# Fitting a minibinder to a Tdi1 immunity domain

The surface this binder covers has an exposed strand near the target's C-terminus, a hydrophobic patch between a helix and a long loop, and charged side chains around the rim. The target is a T6SS immunity protein Tdi1 C-terminal domain-containing protein from Verrucomicrobiales, possibly just one domain of it. All structures and outcomes here are computed, and none has been measured in an experiment.

Target sequence: MQFDATQVIEALHAEWRWILPEISEVLAVSSMGNVCIVDNQQTYWRICPEELSAEIIARSASELDTWFANPDVKADWQMSGMVSEMIELYGKPELGECFGLVIPGVLGGKYSSENTRRRSLYEYLRFTGDLARQIKDLKDGETIQFRVF

Starting binder, 77 residues: MKKYPDLEFIEILLEKFEEYEDTKFTLLKKKSRSYNRSYGYDDYSYRYFDEDEKLSADLLEVIFEYYAAGGVPEPIT

Computed backbone of the complex, before any changes:
Amino acid sequence: MQFDATQVIEALHAEWRWILPEISEVLAVSSMGNVCIVDNQQTYWRICPEELSAEIIARSASELDTWFANPDVKADWQMSGMVSEMIELYGKPELGECFGLVIPGVLGGKYSSENTRRRSLYEYLRFTGDLARQIKDLKDGETIQFRVF
Amino acid sequence: MKKYPDLEFIEILLEKFEEYEDTKFTLLKKKSRSYNRSYGYDDYSYRYFDEDEKLSADLLEVIFEYYAAGGVPEPIT
């Protein structure tokens, strides 16, 4: 997937710093806008915008290679069947686009074509980072509504 | 940093938001993904939105547009 690493870092630093340290490098971006980065302490993270999460996946390059070699992890990262369907329905994402969920998975969103849109990767990362920060301390089963001012 | 939005566009978004503001979402932080397209895709109830899901999706689209325009959506419990 094609992306501008500077703009990815800018988006993540803007809205994901409440959990991420300073980023050294963007290593990969999936078609669903998942991002793999390495931070300034040589720790590796996966940002999963549709699940409103960021998690450490490795603490060394060797451990990262093992993580990505796992077939279940590859399938989860690639989501090739769903992505192929999305390309057929909506066209290939352009530079800096991804397929994002309209309703995030953690808010009950389905992994389906009707719940998916082509979106700016950078806007999607910012939006999901801000939302993730706001709900980080809520627990499973709690309900939310949205308010705007 | 977010930009200050066009006030006229923001007013339009806020009017749309009022239409959906009572919609509630339940957090499911450990929801399993489905990677089996045949299993999930062939089930009409999984593939297509019901009426409540359509309203929820419409709201999330408005919220995304509001955020992209520089607004600050606020989840509340």
């Amino acid at each position: 997937m094609q992306f501008d690493a500077t703009q990815v870092i800018e988006a993540l630093h803007a809205e994901w710093r409440w959990i991420l340290p300073e980023i050294s490098e963007v290593l990969a971006v999936s078609s669903m806008g998942n991002v793999c980065i390495v931070d300034n302490q040589q720790t590796y993270w996966r940002i999963c915008p549709e699940e409103l999460s960021a998690e450490i996946i490795a603490r060394s390059a060797s451990e990262l290679d093992t993580w990505f070699a796992n077939p279940d992890v590859k399938a989860d990262w690639q989501m090739s069947g769903m992505v192929s369907e999305m390309i057929e329905l909506y066209g290939k994402p352009e530079l800096g686009e991804c397929f994002g969920l309209v309703i995030p998975g953690v808010l009950g969103g389905k992994y389906s074509s009707e719940n998916t849109r082509r979106r700016s990767l950078y806007e999607y990362l910012r939006f999901t980072g801000d939302l993730a920060r706001q709900i980080k301390d809520l627990k499973d089963g709690e309900t939310i509504q949205f308010r705007v001012f | 940093m977010k930009k200050y939005p066009d006030l006229e566009f923001i007013e339009i978004l806020l009017e749309k938001f009022e239409e959906y503001e009572d919609t509630k979402f339940t957090l499911l932080k450990k929801k399993s993904r489905s990677y089996n397209r045949s299993y999930g895709y062939d089930d009409y109830s999984y593939r297509y939105f019901d009426e409540d899901e359509k309203l929820s999706a419409d709201l999330l689209e408005v919220i995304f547009e509001y955020y992209a325009a520089g607004g600050v959506p606020e989840p509340i419990t």

Each step mutates the incumbent, the best binder so far, and is compared with it.

## Step 1: P75S

What does P75S do in the binder's second strand?

It ranks level with the incumbent and is not kept. Pro75 packs against the target's Leu131, Gln134, Ile135, Ile144 and Phe146. Serine loses Leu131 and Ile135 but hydrogen-bonds to Gln134, which may compensate.

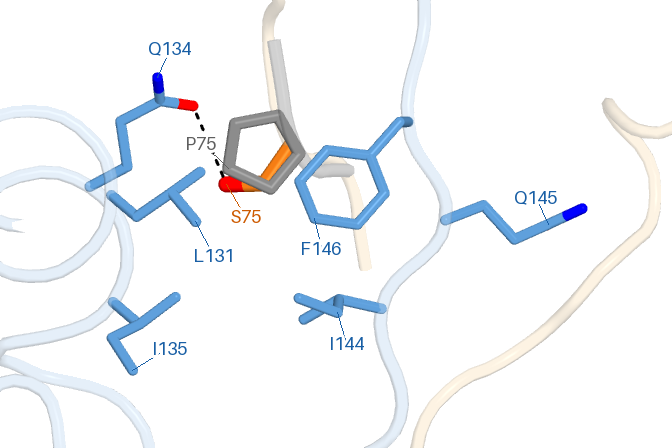
P75S beside target Gln134, Ile144 and Phe146, with the old side chain gray, the new one orange and target residues blue. Only one of the repeated predictions is pictured each time, with dashes for its possible hydrogen bonds; the text follows the consensus of the predictions, so the two can differ.

## Step 2: R33M

How does R33M, in the second helix, fare?

The prediction is essentially unchanged, and arginine stays. Arg33 forms salt bridges with the target's Glu50 and Asp76 but also lies near the like-charged Arg46. Methionine simply packs on target Val73 and Asp76. Losing attraction and repulsion together may roughly cancel out.

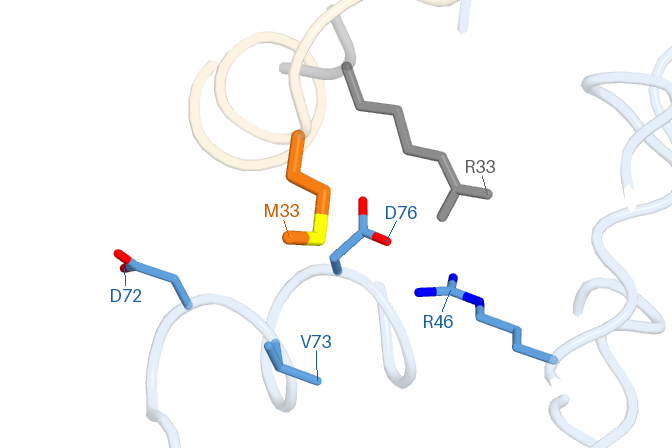
R33M near target Arg46, Val73 and Asp76, with the old binder laid onto the new pose.

## Step 3: F49M + E61D

What follows from F49M + E61D, in a loop and the third helix?

The pair ties in silico and is dropped. Like phenylalanine, Met49 contacts the target's Glu114 and Asn115. Asp61, though shorter than glutamate, still forms salt bridges with target Arg117 and Arg119. Preserving the chemistry at both sites plausibly explains the tie.

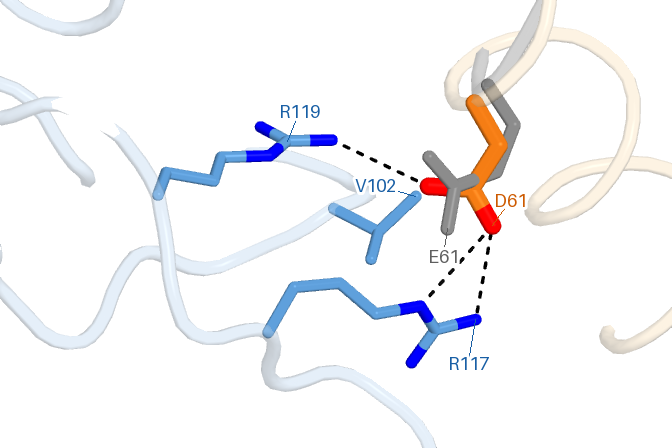
E61D with target Val102, Arg117 and Arg119.

## Step 4: Y41L + F64Q

How does Y41L + F64Q, in the second and third helices, compare?

It ranks far worse, and no reliable complex is predicted. In the incumbent, Tyr41 rests on the target's Glu85, while Phe64 sits among target Arg119, Glu123, Tyr124 and Phe127. Putting a polar amide in that partly aromatic pocket is a likely cause, but this pair cannot separate the mutations.

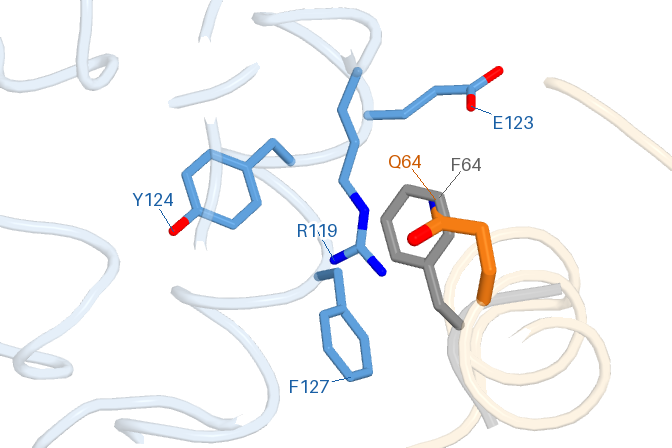
F64Q laid onto the earlier pose, among target Arg119, Glu123, Tyr124 and Phe127.

## Step 5: L14I

Does L14I, in the first helix, make a difference?

It scores about the same, so leucine remains. Leu14 packs on the target's Val148, whereas isoleucine only grazes Val148 and Phe149. Close packing here appears dispensable.

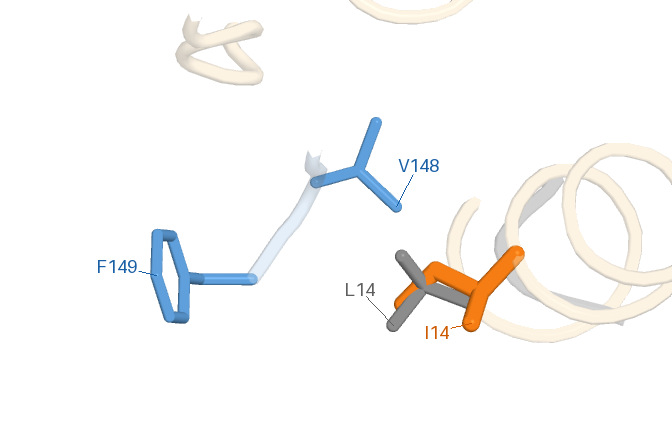
L14I near target Val148 and Phe149.

## Step 6: F25Y + Y48E

What happens with F25Y + Y48E, in the first strand and a loop?

The variant is a far poorer predicted binder. Tyr25 retains phenylalanine's packing on the target's Leu107 and Phe146 and adds Ile103, while Glu48 loses tyrosine's faint touch on target Lys110 and Glu114. The binder shifts, and its Phe17 leaves target Phe146 and Arg147. A hydroxyl in greasy surroundings or a new charge near Glu114 could be responsible.

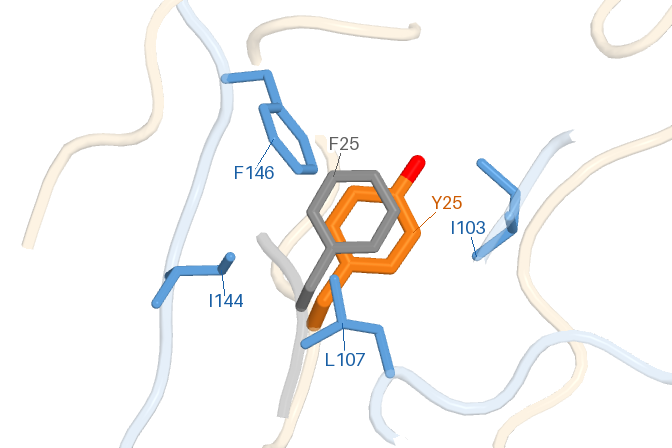
F25Y with target Ile103, Leu107, Ile144 and Phe146.

## Step 7: Y35N

Where does Y35N, in the second helix, land?

It comes out even in the prediction and is set aside. Tyr35 leans on the target's Met79, and asparagine finds no lasting partner. That contact seems to contribute little.

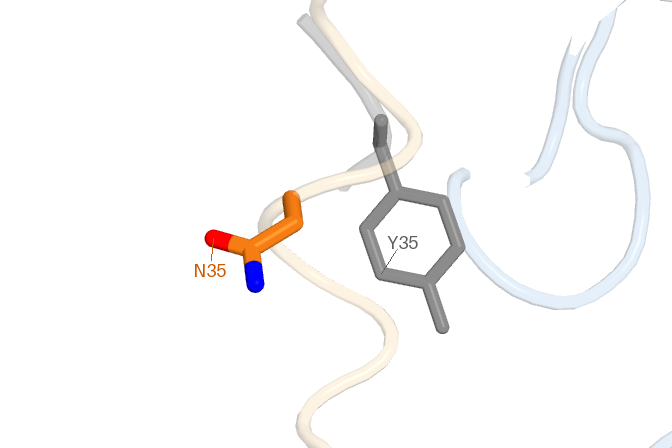
Y35N, with the old binder laid onto the new pose and no target residue close enough to draw.

## Step 8: P73V

What does P73V do in the second strand?

It scores far below the incumbent, with no dependable placement on the target. Pro73 makes a backbone hydrogen bond to the target's Gln134. Valine could make that bond too, so the contacts do not explain the result.

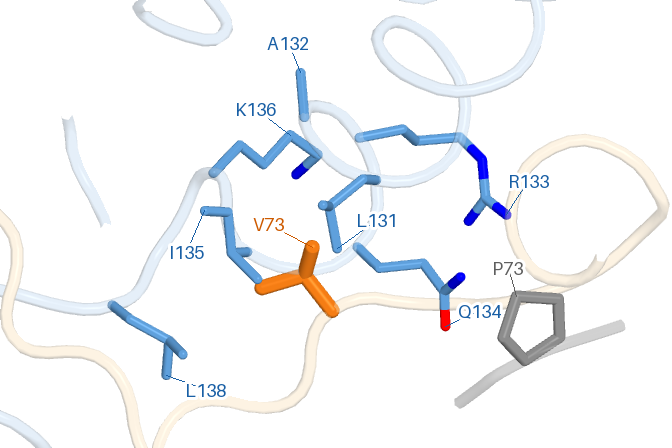
P73V laid onto the earlier pose, near target Leu131, Gln134 and Ile135.

## Step 9: R33G + I63F

How does R33G + I63F, in the second and third helices, perform?

It underperforms heavily in silico, yielding no trustworthy complex. Glycine removes Arg33's salt bridges, but step 2 suggests those are expendable. More plausibly, glycine loosens the helix, or phenylalanine crowds the space where Ile63 meets the target's Phe127 and Phe146. Neither mutation is tested alone.

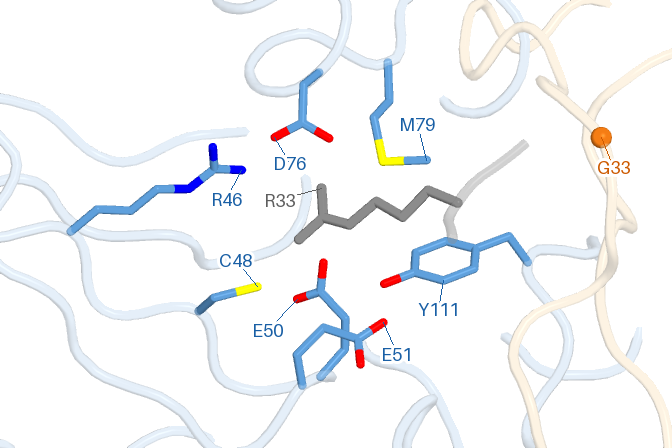
R33G laid onto the earlier pose, near target Arg46, Glu50, Asp76 and Tyr111.

## Step 10: Y35K + E61L

What is the effect of Y35K + E61L, in the same two helices?

It comes out far behind in the prediction, and its binding mode is uncertain. Lysine replaces the ring that rests on the target's Met79, and leucine cannot make Glu61's salt bridges to target Arg117 and Arg119. Since the earlier Asn35 and Asp61 variants hold level, the missing negative charge is the leading suspect, though Lys35 may contribute.

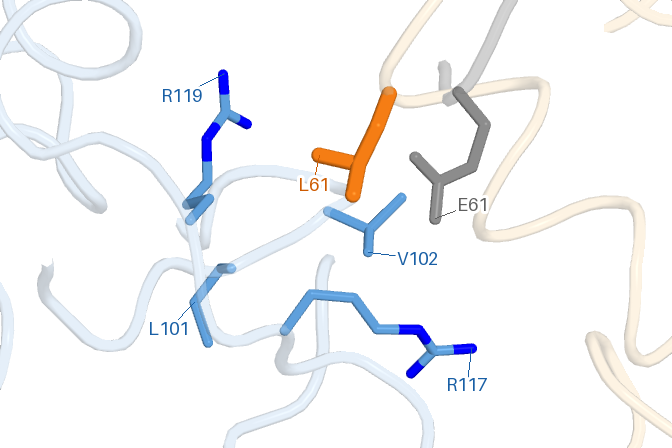
E61L with target Val102, Arg117 and Arg119.

## Step 11: L60M + I76V

How does L60M + I76V, in the third helix and second strand, rank?

It ranks better and becomes the incumbent. Leu60 packs on the target's Val102, Ile103 and Phe146, and the longer, flexible methionine also reaches Pro104 and Phe127. Val76 preserves isoleucine's backbone pairing with target Gln145 and its packing on Gln145 and Arg147, although binder Glu74 loses its salt bridge to Arg147. Fuller occupation of the hydrophobic patch is a reasonable explanation, but the credit belongs to the pair.

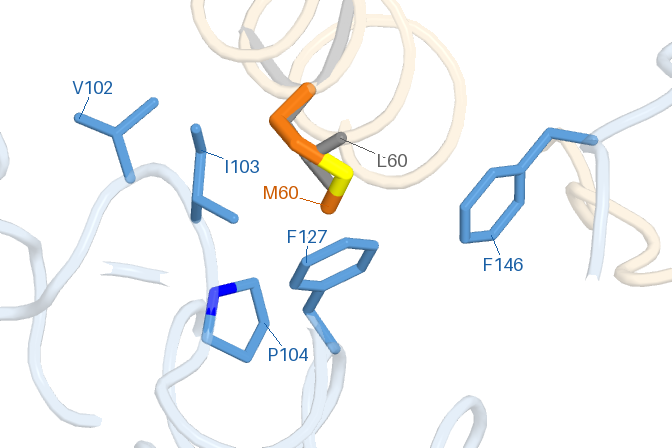
L60M among target Val102, Ile103, Pro104, Phe127 and Phe146.

## Step 12: G71V

What does G71V do in the loop before the second strand?

It scores below the new incumbent and is discarded. Gly71 has no steady partner, and valine merely brushes the target's Val148. Nearby, binder Pro73 gains packing but loses its hydrogen bond to target Gln134. The turn may need backbone angles that suit glycine and strain a branched residue.

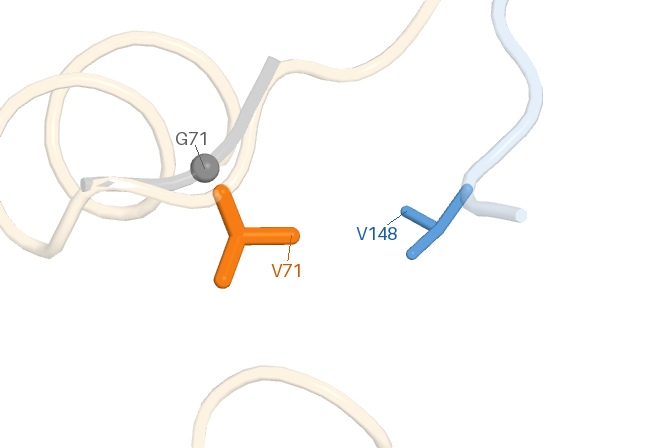
G71V beside target Val148.

## Step 13: R47K

Does the loop mutation R47K move the ranking?

It ranks about the same, and arginine is retained. Both side chains only skim the target's Ser112 and Glu114, with lysine also grazing Glu85. Exchanging positive residues at so loose a contact probably alters little.

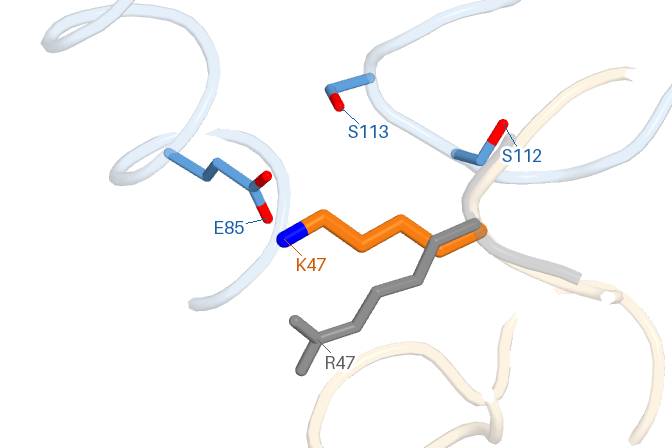
R47K near target Glu85, Ser112 and Ser113.

## Step 14: N36K + G71V

How does G71V fare alongside a second-helix mutation, as N36K + G71V?

The combination is a poorer predicted binder. Asn36 packs on the target's Tyr111. Lysine adds salt bridges to target Glu50 and Asp76 but approaches Arg46, and binder Arg33 loses its own bridge to Asp76. Val71 again just grazes target Val148 and, given step 12, may account for the decline.

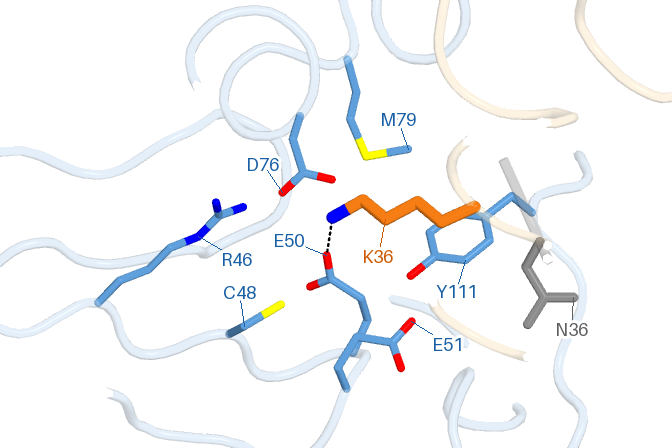
N36K near target Arg46, Glu50, Asp76 and Tyr111.

## Step 15: P73V

What does P73V do in a binder carrying Met60 and Val76?

It outperforms the incumbent in silico and takes its place. Valine keeps proline's backbone hydrogen bond to the target's Gln134 and adds packing on Phe146. Yet the same mutation ranks far worse in step 8. Met60 also touches target Phe146 and Val76 shares the strand, so they may create a setting that suits valine, though the contacts do not establish why the results differ.

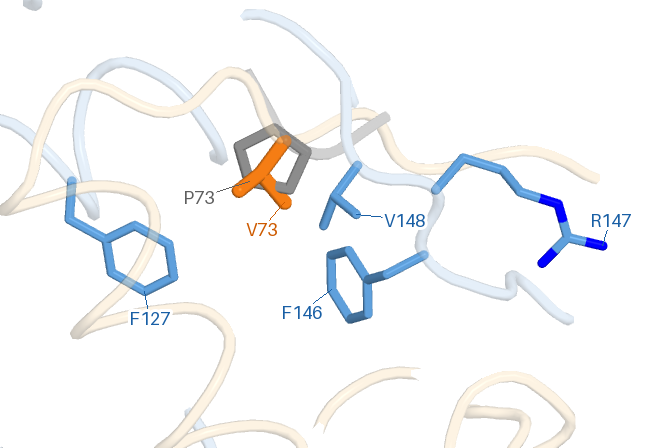
P73V with target Phe127, Phe146, Arg147 and Val148.

## Step 16: N36K

What does N36K do by itself?

It scores level with the incumbent and is not adopted. Asn36 has no stable contact in this design. Lysine bridges to the target's Glu50 and Asp76, again close to Arg46, so repulsion and the cost of shedding water may offset the attraction. The tie supports Val71 as the liability in step 14.

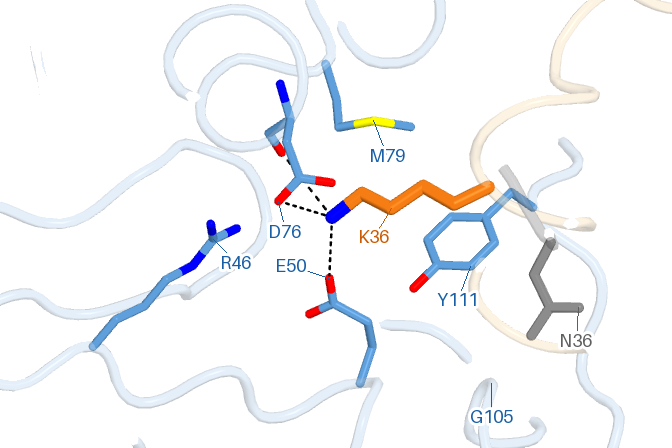
N36K near target Arg46, Glu50, Asp76 and Met79.

## Step 17: F64N

How does F64N, in the third helix, compare?

It ranks far worse, with no convincing complex predicted. Asparagine replaces the ring that packs on the target's Arg119, Glu123, Tyr124 and Phe127. This single mutation echoes step 4, suggesting that a polar amide cannot stand in for a large hydrophobic surface here.

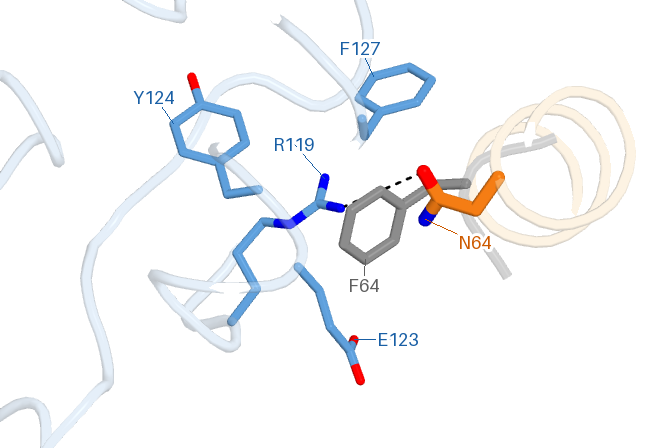
F64N with target Arg119, Glu123, Tyr124 and Phe127.

## Step 18: P75K

What comes of P75K in the second strand?

The prediction is a draw, and proline stays. Lysine loses the target's Leu131 and Ile135, keeps Gln134, Ile144 and Phe146, and adds Leu138 and a backbone hydrogen bond to Gln134. As with serine, the site seems to accept a trade of packing for polar contact.

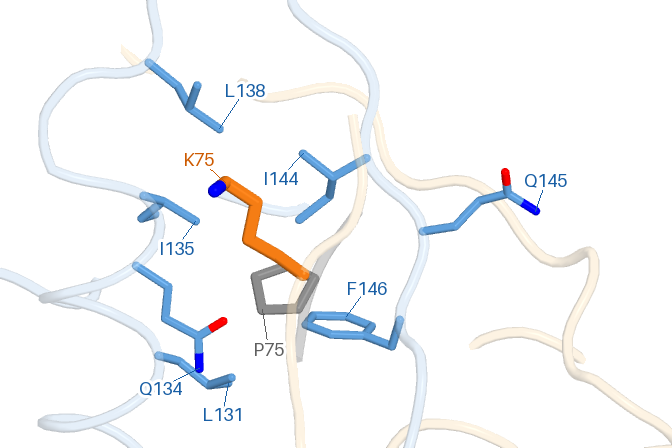
P75K near target Gln134, Leu138, Ile144 and Phe146.

## What the target wants

The best design is the one from step 15, carrying L60M + P73V + I76V. It ranks far better than the start, and its interface is predicted with confidence.

Final binder: MKKYPDLEFIEILLEKFEEYEDTKFTLLKKKSRSYNRSYGYDDYSYRYFDEDEKLSADLMEVIFEYYAAGGVVEPVT

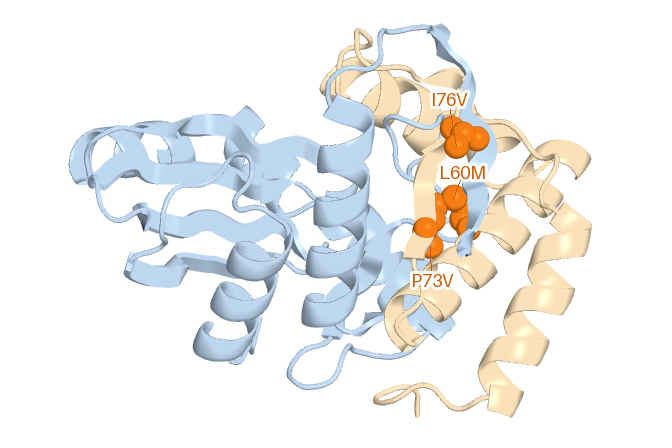
The final complex, target pale blue and binder pale orange, with side chains that differ from the start as orange spheres.

The predictions favor a hydrophobic core flanked by backbone pairing. Binder Phe25 and Leu27 pair with the target's Gly141, Glu142 and Ile144, while binder Val72, Glu74 and Val76 pair with target Phe149, Arg147 and Gln145. Binder Phe17, Phe25, Met60, Ile63 and Val73 all gather on target Phe146.

The clearest side-chain preference is for phenylalanine over a polar amide at binder position 64, against target Tyr124 and Phe127. Methionine at 60 and valine at 76 are favored together, and valine at 73 helps only with them present. An acid at 61, facing target Arg117 and Arg119, and glycine at 71 look worth keeping.

Binder positions 14, 33, 35, 36, 47, 49 and 75 each tolerate at least one replacement, and extra salt bridges to target Glu50 and Asp76 bring no predicted gain. Besides amides at 64, the predictions argue against valine at 71. Leucine at 61, phenylalanine at 63 and tyrosine at 25 call for caution, though each scores badly only as part of a pair.